The target was a winged helix-turn-helix domain-containing protein.

Target sequence: MNQNQQILNYMLEGNKITPLEALQKFNCLRLGARIWDLEKEYPALKIKHDLIEVESGKHVAEYSIEDLTLLLRSKTCK

Starting nanobody binder (both chains numbered sequentially): EVQLQASGGGLVQAGGSLRLSCAASGRTSSILVTAWFRQAPGKEREFVTAIQSKGGSTSYTDSVKGRFTISRDNAKNTVYLEMNSLKPEDTAVYYCATWTSSSVSRSFLDNLISYWGQGTQVTVSS

Backbone model:
Amino acid sequence: MNQNQQILNYMLEGNKITPLEALQKFNCLRLGARIWDLEKEYPALKIKHDLIEVESGKHVAEYSIEDLTLLLRSKTCK
Amino acid sequence: EVQLQASGGGLVQAGGSLRLSCAASGRTSSILVTAWFRQAPGKEREFVTAIQSKGGSTSYTDSVKGRFTISRDNAKNTVYLEMNSLKPEDTAVYYCATWTSSSVSRSFLDNLISYWGQGTQVTVSS
Repeated sequence: MNQNQQILNYMLEGNKITPLEALQKFNCLRLGARIWDLEKEYPALKIKHDLIEVESGKHVAEYSIEDLTLLLRSKTCK
Repeated sequence: EVQLQASGGGLVQAGGSLRLSCAASGRTSSILVTAWFRQAPGKEREFVTAIQSKGGSTSYTDSVKGRFTISRDNAKNTVYLEMNSLKPEDTAVYYCATWTSSSVSRSFLDNLISYWGQGTQVTVSS
């Protein structure tokens, strides 16, 4: 399972993800690039882009699934 | 492998309520999302609602918002659909389905494995 799939599965399950978590959990150095890959390949995938303040006072990105309706509407089963 | 059993359908008058259950067994720890779809006679299967296996995030199609509530009991590996204020247009076979992390595929989202339960008939009389 590649990094895009690992990150997508983590968010689909209901988790939010930051660059540090992506590095620790998936050995991913460029989370923003992976999010861009996902949005480009899957336009129905609605990802929330937040900026959050961490304990050091710095601001980091946080990504999560905003809504699954459009994505799941595109998945019909026989 | 995941197996799903949908139940709780029946015949009800308009304005009434039903609660559907989707019991999961097998590799339930691999479940990412559980969803309800429905198929009315002569129509395509359509999305109704979904819930992620963690957190509280839910999604609803517009026609059921405010009337239907999806919830889960992870201890029982069961997802519930509470249907209130039922209308004749809600008449359909209701199916539960899951997407899992165990997908093996050449295409990322097109090959998320969807496991389907047998449908349960909901009939709403006027």

All structures were computed, and the effect of each substitution was inferred from a prediction model's rating of the interface, not measured.

## Round 1

The binder received L to I at position 32, W to K at 99, S to R at 105 and D to K at 110. The variant was a far poorer predicted binder than the starting design, which remained the running best. Previously, L32 in CDR1 had packed against target N9, L12 and E13, and W99 in CDR3 against target L72 and K75. The variant could not be placed reliably, so contacts offered no explanation.

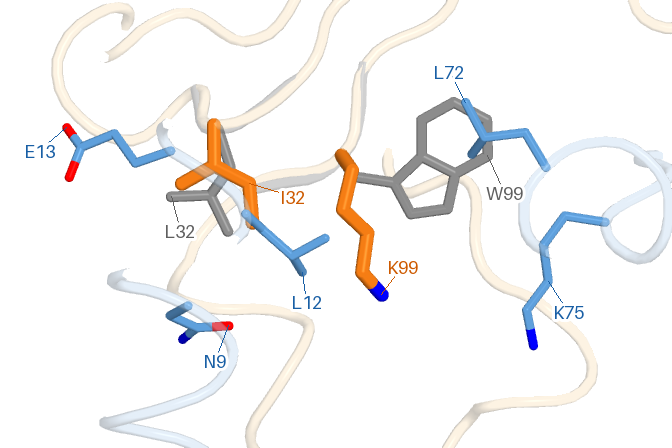
Binder positions 32 (L to I) and 99 (W to K), overlaid on the earlier pose, with old side chains gray, new ones orange and target N9, L12, E13, L72 and K75 blue. The close-ups each come from a single predicted structure, whose polar contacts are dashed; the description keeps to bonds found in a majority of the models.

## Round 2

Four substitutions, K to R at position 54, W to A at 99, F to R at 108 and L to G at 109, were predicted to boost binding and were carried forward. In CDR2, R54 kept the backbone hydrogen bond to target E13 and added a salt bridge, pairing its guanidinium with that carboxylate. The three CDR3 substitutions gave up most of their contacts, including those with target Y42 and L72. However, binder V104 now packed against target L8 and L12, and binder S105 hydrogen-bonded to target Q5. Either the salt bridge or the rearranged loop may have contributed.

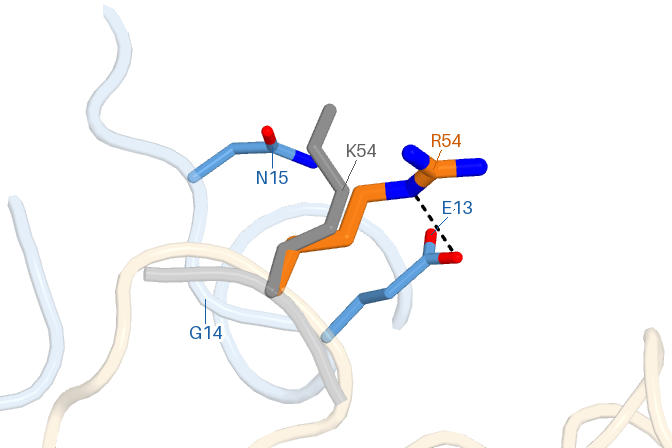
K to R at binder position 54, beside target E13, G14 and N15.

## Round 3

Q to R at position 52, S to Q at 59, S to G at 105 and S to H at 107 left predicted binding essentially unchanged and were not retained. In a shifted pose, binder R52 preserved the hydrogen bonds to the backbone of target M11 and L12 and added one to I65. Binder Q59 still bonded to target D67 and L68. Position 105 lost its bond to target Q5, and binder F47 traded target L72 and R73 for L68. These changes may have offset one another.

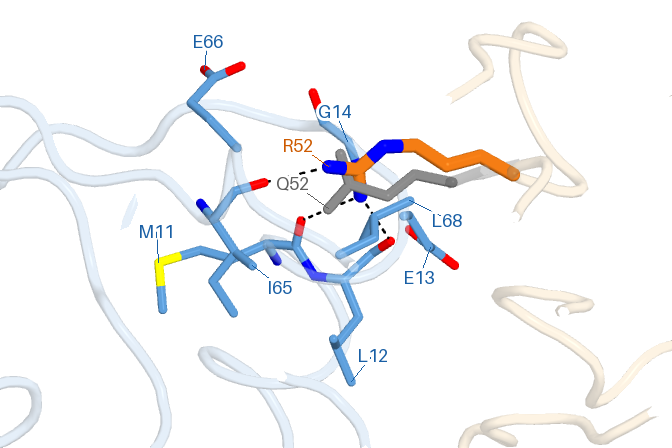
Q to R at binder position 52, near target M11, L12, E13, G14 and I65.

## Round 4

With G to R at position 55, S to R at 57, S to D at 105 and D to N at 110, the design was inferior to the running best by the score. Neutral N110 could not maintain the salt bridge that D110 had made with target K75. Binder R57 gained one with target E66 but also approached the positively charged target K16. This mixed electrostatic exchange, together with lost packing of binder V104 on target L12, may explain the decline.

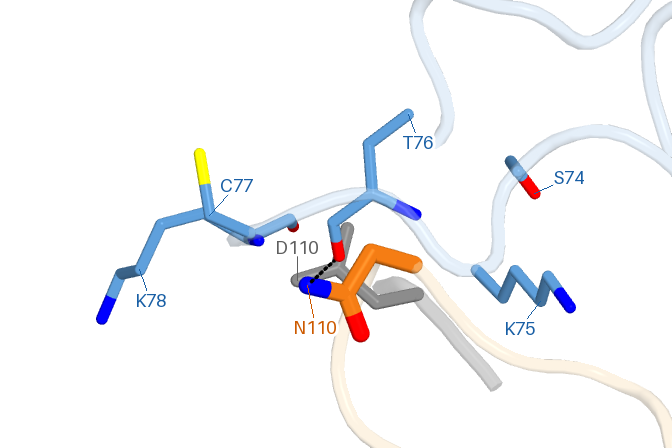
D to N at binder position 110, near target S74, K75 and T76.

## Round 5

R to P at position 108 and G to L at 109 produced a large predicted loss. The original residues had only grazed the target around E41, and their replacements made no stable contact. The binder moved, pulling its L32 away from target N9 and E13. Proline restricts the backbone and leucine is less flexible than glycine, so an altered CDR3 shape was a plausible cause.

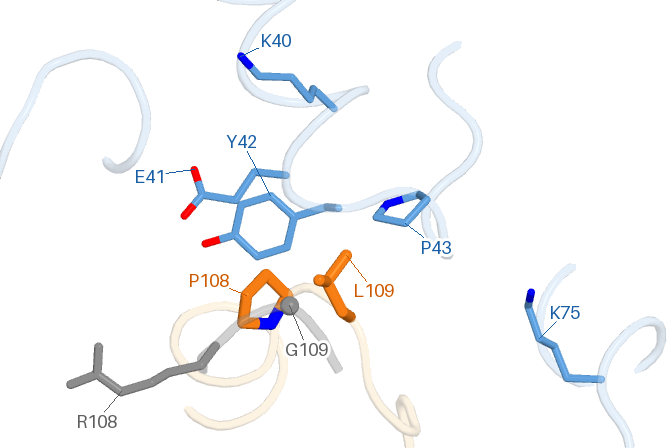
R to P at binder position 108 and G to L at 109, near target E41, Y42 and K75.

## Round 6

R to Y at position 54, combined with S to T at 59, was expected to hurt binding. The uncharged tyrosine still lay against target E13, but both the salt bridge and the backbone hydrogen bond disappeared. As the pose shifted, position 59 exchanged its bonds to target D67 and L68 for one to T69. Weaker anchoring at E13 may have allowed this movement.

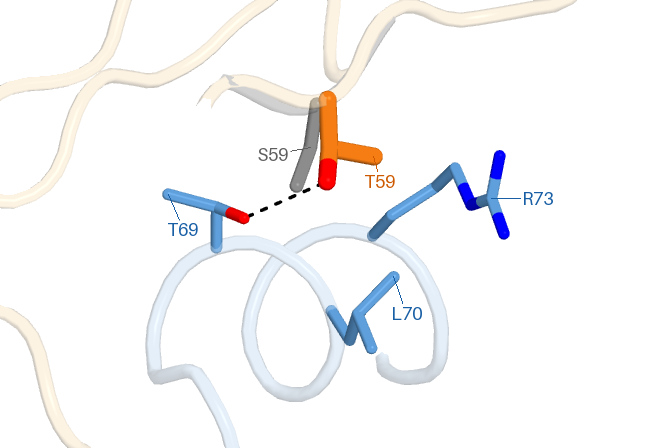
S to T at binder position 59, with the old binder overlaid on the new pose, near target T69, L70 and R73.

## Round 7

Binding was predicted to diminish sharply after S to D at position 53 and I to V at 113. Binder S53 had made a backbone hydrogen bond with target E13, and I113 had packed against target L72. Both contacts vanished in a displaced pose. Aspartate may have been unsuited to a site beside a glutamate, while valine offered less hydrophobic reach.

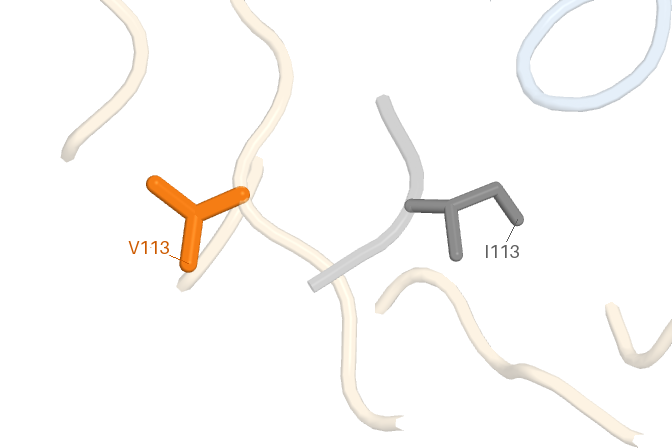
I to V at binder position 113, with the old binder overlaid on the new pose and no target residue close enough to draw.

## Round 8

The next variant carried Q to L at position 52, R to K at 54, S to N at 107 and G to L at 109. It was far inferior by the score. Leucine lacks the amide through which binder Q52 had bonded to the backbone of target M11 and L12, and K54 made no salt bridge with target E13. Binder L109 packed against target Y42 and L71, but V104 lost target L8. The new packing apparently did not compensate.

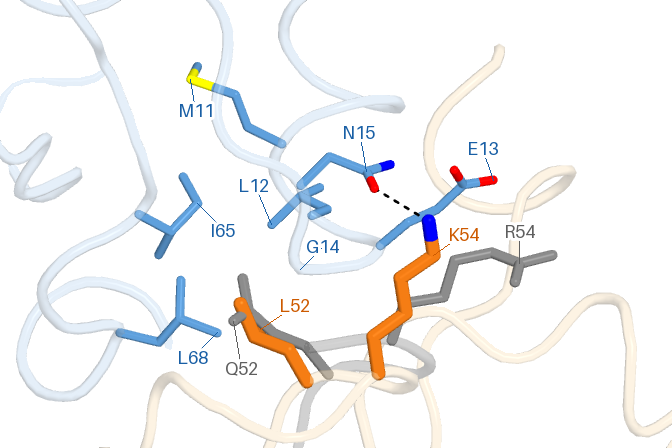
Q to L at binder position 52 and R to K at 54, near target M11, L12, E13 and N15.

## Round 9

A large predicted loss followed L to Y at position 32 and D to Y at 110. No dependable binding arrangement emerged. The bulky ring at 32 may have fitted poorly against target N9, L12 and E13, and tyrosine at 110 lacked the charge that had paired with target K75.

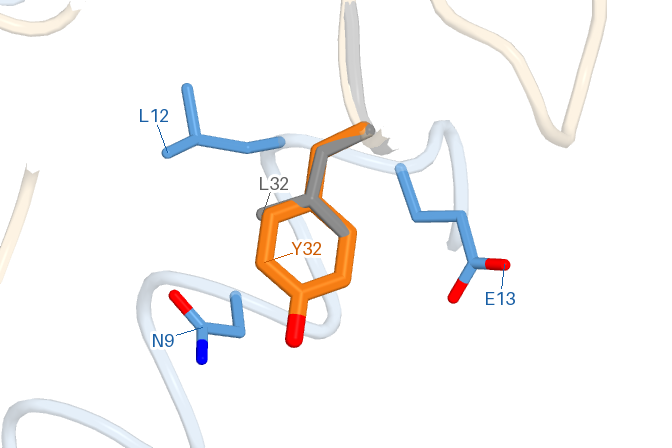
L to Y at binder position 32, overlaid on the earlier pose, near target N9, L12 and E13.

## Round 10

S to G at position 59 and S to T at 107 gave a poorer predicted binder. Without the serine hydroxyl, position 59 lost its hydrogen bonds to target D67 and L68 and only brushed T69. Binder T107 gained a backbone hydrogen bond to target Y42. The contacts did not establish which substitution was responsible.

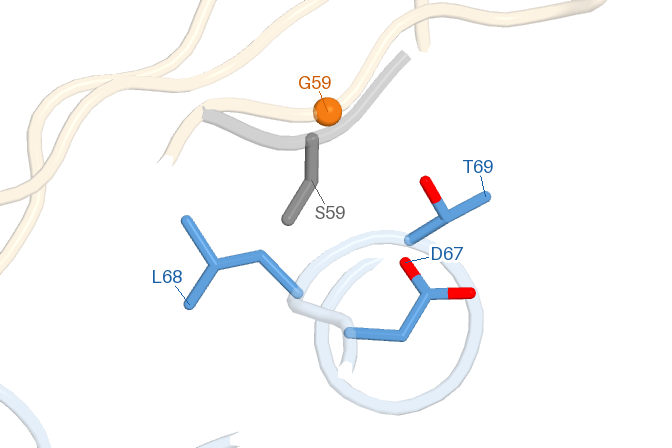
S to G at binder position 59, near target D67, L68 and T69.

## Round 11

V to S at position 33, R to H at 54, S to Y at 59 and I to V at 113 were expected to hurt binding severely. The model could not settle on a pose. Binder V33 had packed against target L12 and L68, a greasy surface ill suited to serine. The other substitutions also altered contacts, with target E13, D67 and L72, so the cause remained unresolved.

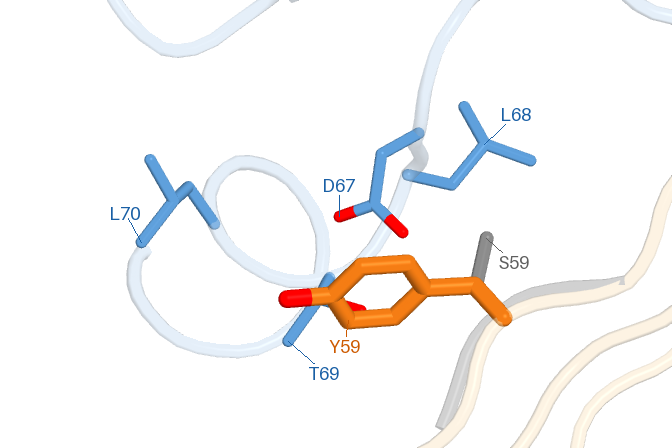
S to Y at binder position 59, overlaid on the earlier pose, near target D67, L68, T69 and L70.

## Round 12

The combination of L to A at position 32, S to N at 53, G to I at 109 and L to P at 112 was a much poorer predicted binder. Its placement was again uncertain. Binder L32 had covered target L12, and L112 had covered target Y42 and L71. Removing both leucines probably reduced hydrophobic burial, and proline may also have distorted CDR3.

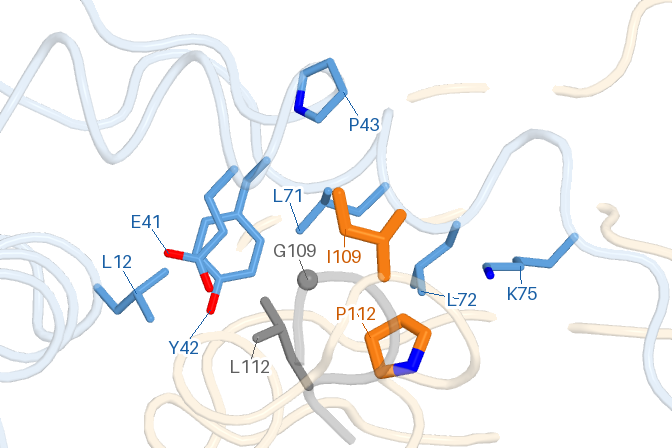
G to I at binder position 109 and L to P at 112, near target E41, Y42, L71 and L72.

## Round 13

Q to L at position 52 and S to N at 57 were predicted to diminish binding greatly. Position 57 had made only marginal contact and now made none. As in round 8, binder L52 lost the hydrogen bonds to the backbone of target M11 and L12. This time the pose shifted, leaving it against target L68. Both results suggested a need for a side-chain hydrogen-bond donor at 52.

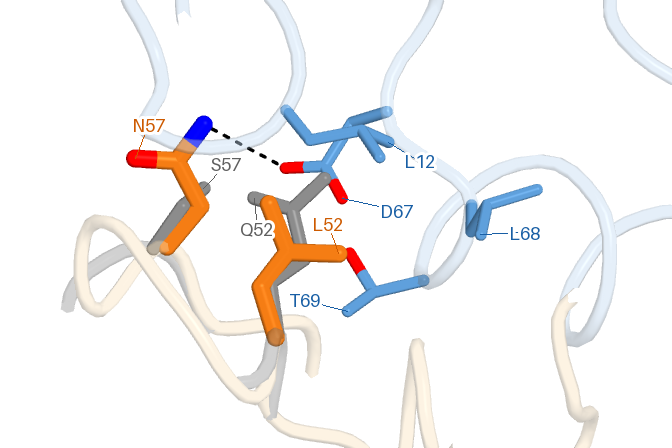
Q to L at binder position 52 and S to N at 57, with the old binder overlaid on the new pose, near target L12, D67 and L68.

## Round 14

S to G at position 59 and S to G at 103 proved superior by the score, and the variant became the running best. Position 59 again gave up its hydrogen bonds, but the neighboring binder T58 now packed against target L68 and formed a backbone hydrogen bond with it. Position 103 had no stable contact before or after. Because G59 had also appeared in the round 10 loss, the outcome seemed to depend on its accompanying substitution; G103 may have acted through CDR3 flexibility.

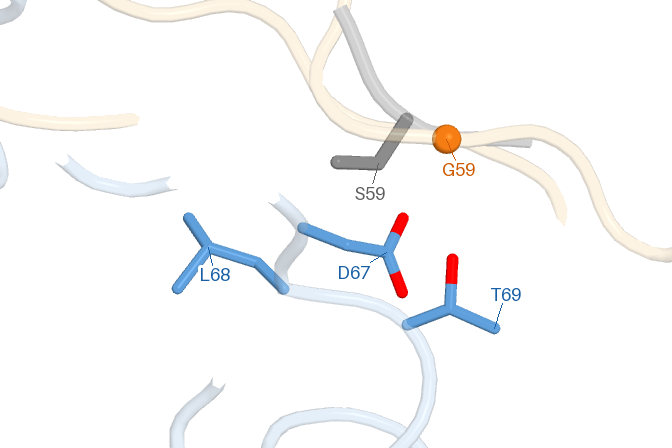
S to G at binder position 59, beside target D67, L68 and T69.

## Round 15

L to F at position 32, R to K at 54, G to A at 55 and L to I at 112 together caused a steep predicted loss. In a shifted pose, binder F32 touched target L12 and L68 but no longer N9 or E13. Binder K54 lost both polar links to target E13, and I112 left target Y42 for L72. Even these conservative substitutions appeared to disturb the fit.

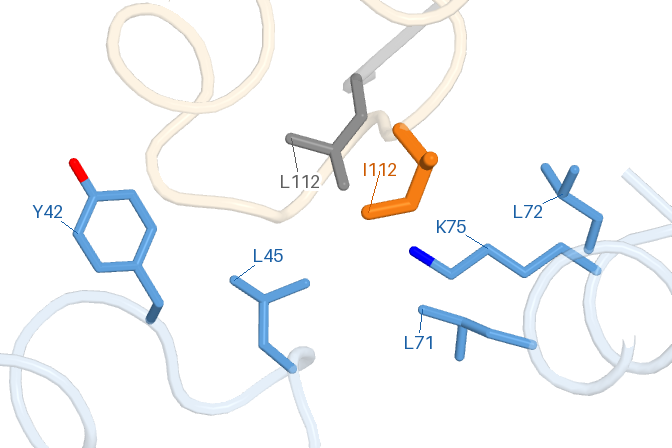
L to I at binder position 112, near target Y42, L71 and L72.

## Round 16

G to S at position 59 and G to I at 109 yielded a far poorer predicted binder. The restored serine bonded to target T69 rather than D67 and L68, while binder I109 only grazed target P43 and A44. The pose moved, and binder V33 left target L12. Serine at 59 had been tolerated earlier, making the branched residue at 109 the likelier, though unproven, cause.

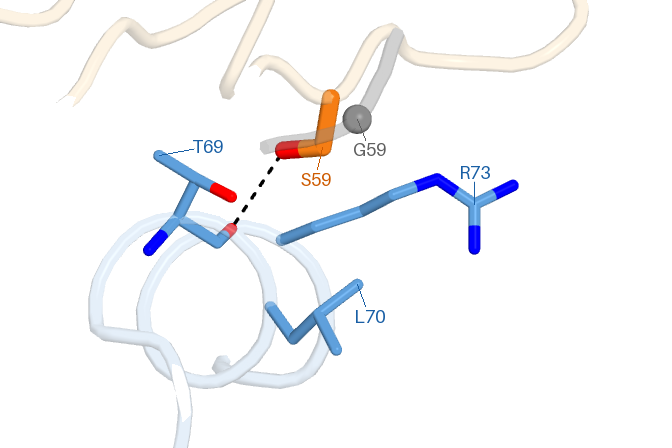
G to S at binder position 59, with the old binder overlaid on the new pose, near target T69, L70 and R73.

## Round 17

L to V at position 32 and S to T at 53 were expected to hurt binding considerably. The shorter V32 kept target L12 and E13 but lost N9, and T53 lost the backbone hydrogen bond to target E13. Both new side chains branch close to the backbone, which may have hindered a close approach to the end of this target helix.

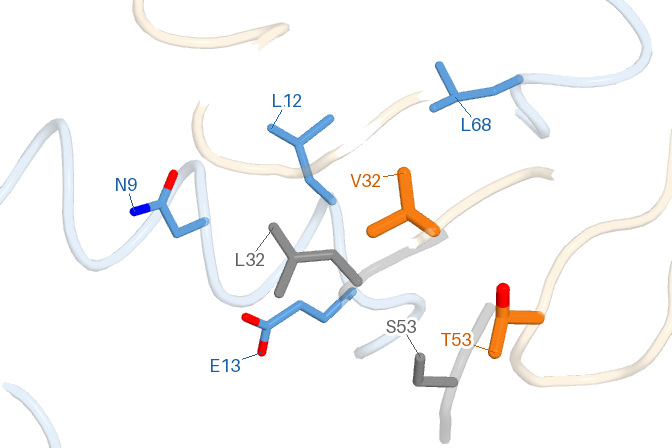
L to V at binder position 32 and S to T at 53, near target N9, L12 and E13.

## Round 18

The design with R to N at position 54, G to L at 55, G to R at 59 and I to L at 113 was greatly inferior by the score. Binder N54 bonded to the backbone of target E13 but could not form a salt bridge, and L55 lost contact. Binder L113 retained target L72, while R59 bonded to the backbone of target T69 and L72. These new bonds came with a shifted pose that separated binder V33 from target L12, and apparently did not offset the losses.

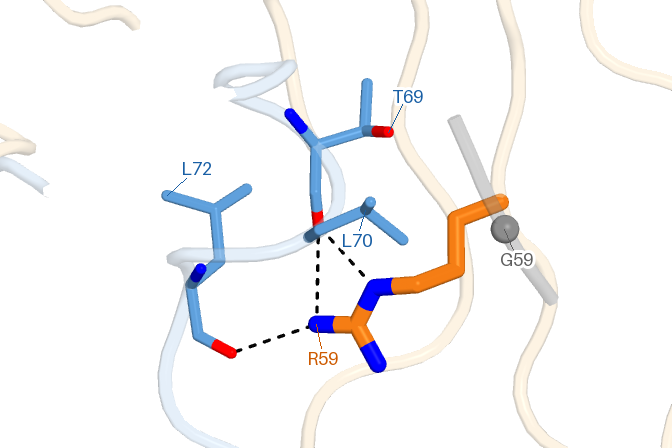
G to R at binder position 59, with the old binder overlaid on the new pose, near target T69, L70 and L72.

## Round 19

S to R at position 105 and G to L at 109 led to a large predicted loss. Position 105 remained peripheral, near target Q5. Binder L109 gained packing against target Y42 and L71, while binder F37 lost target T76. These modest contact changes did not explain the size of the decline.

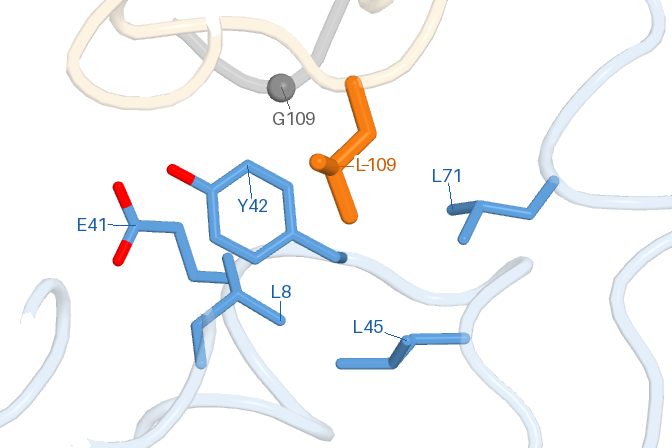
G to L at binder position 109, near target L8, Y42, L45 and L71.

## Final design and target preferences

The best design came from round 14: EVQLQASGGGLVQAGGSLRLSCAASGRTSSILVTAWFRQAPGKEREFVTAIQSRGGSTGYTDSVKGRFTISRDNAKNTVYLEMNSLKPEDTAVYYCATATSSGVSRSRGDNLISYWGQGTQVTVSS

It carried K to R at position 54, S to G at 59, W to A at 99, S to G at 103, F to R at 108 and L to G at 109. It was a far better predicted binder than the starting design, although its modelled interface was only moderately confident.

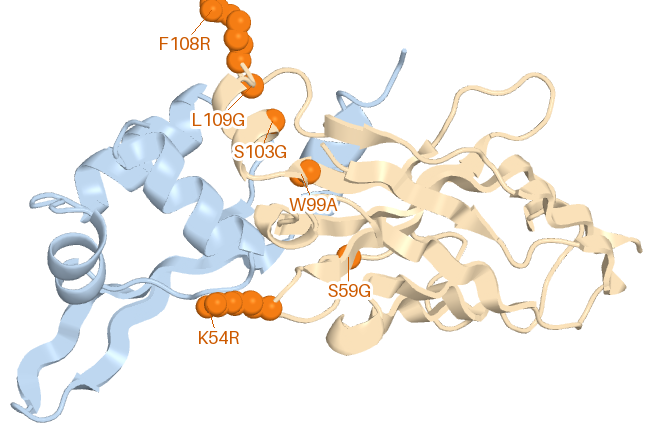
The final complex, with the target pale blue, the binder pale orange and side chains that differ from the start as orange spheres.

Because substitutions were always combined, preferences at single positions remained inferences. The predictions favored hydrophobic coverage of two target helices. Binder L32, V33 and V104 covered target L12, while binder V33, F47, L112 and I113 engaged the surface formed by target L68, L71 and L72. Leucine appeared to suit positions 32 and 112, and isoleucine 113.

Around target E13, the predictions favored a hydrogen-bond donor at binder position 52 (glutamine, with arginine tolerated), a small serine at 53 and arginine at 54 for the salt bridge. Binder T58 supplied a backbone bond to target L68, and an acidic residue at 110 appeared useful opposite target K75. Glycine was favored at 109 and, in combination, at 59 and 103.

The predictions argued against leucine at binder position 52, replacing L32, S53 or R54, and returning a large hydrophobic residue to 109. Added contacts generally did not help when the binder lost its hold on target N9, L12 and E13.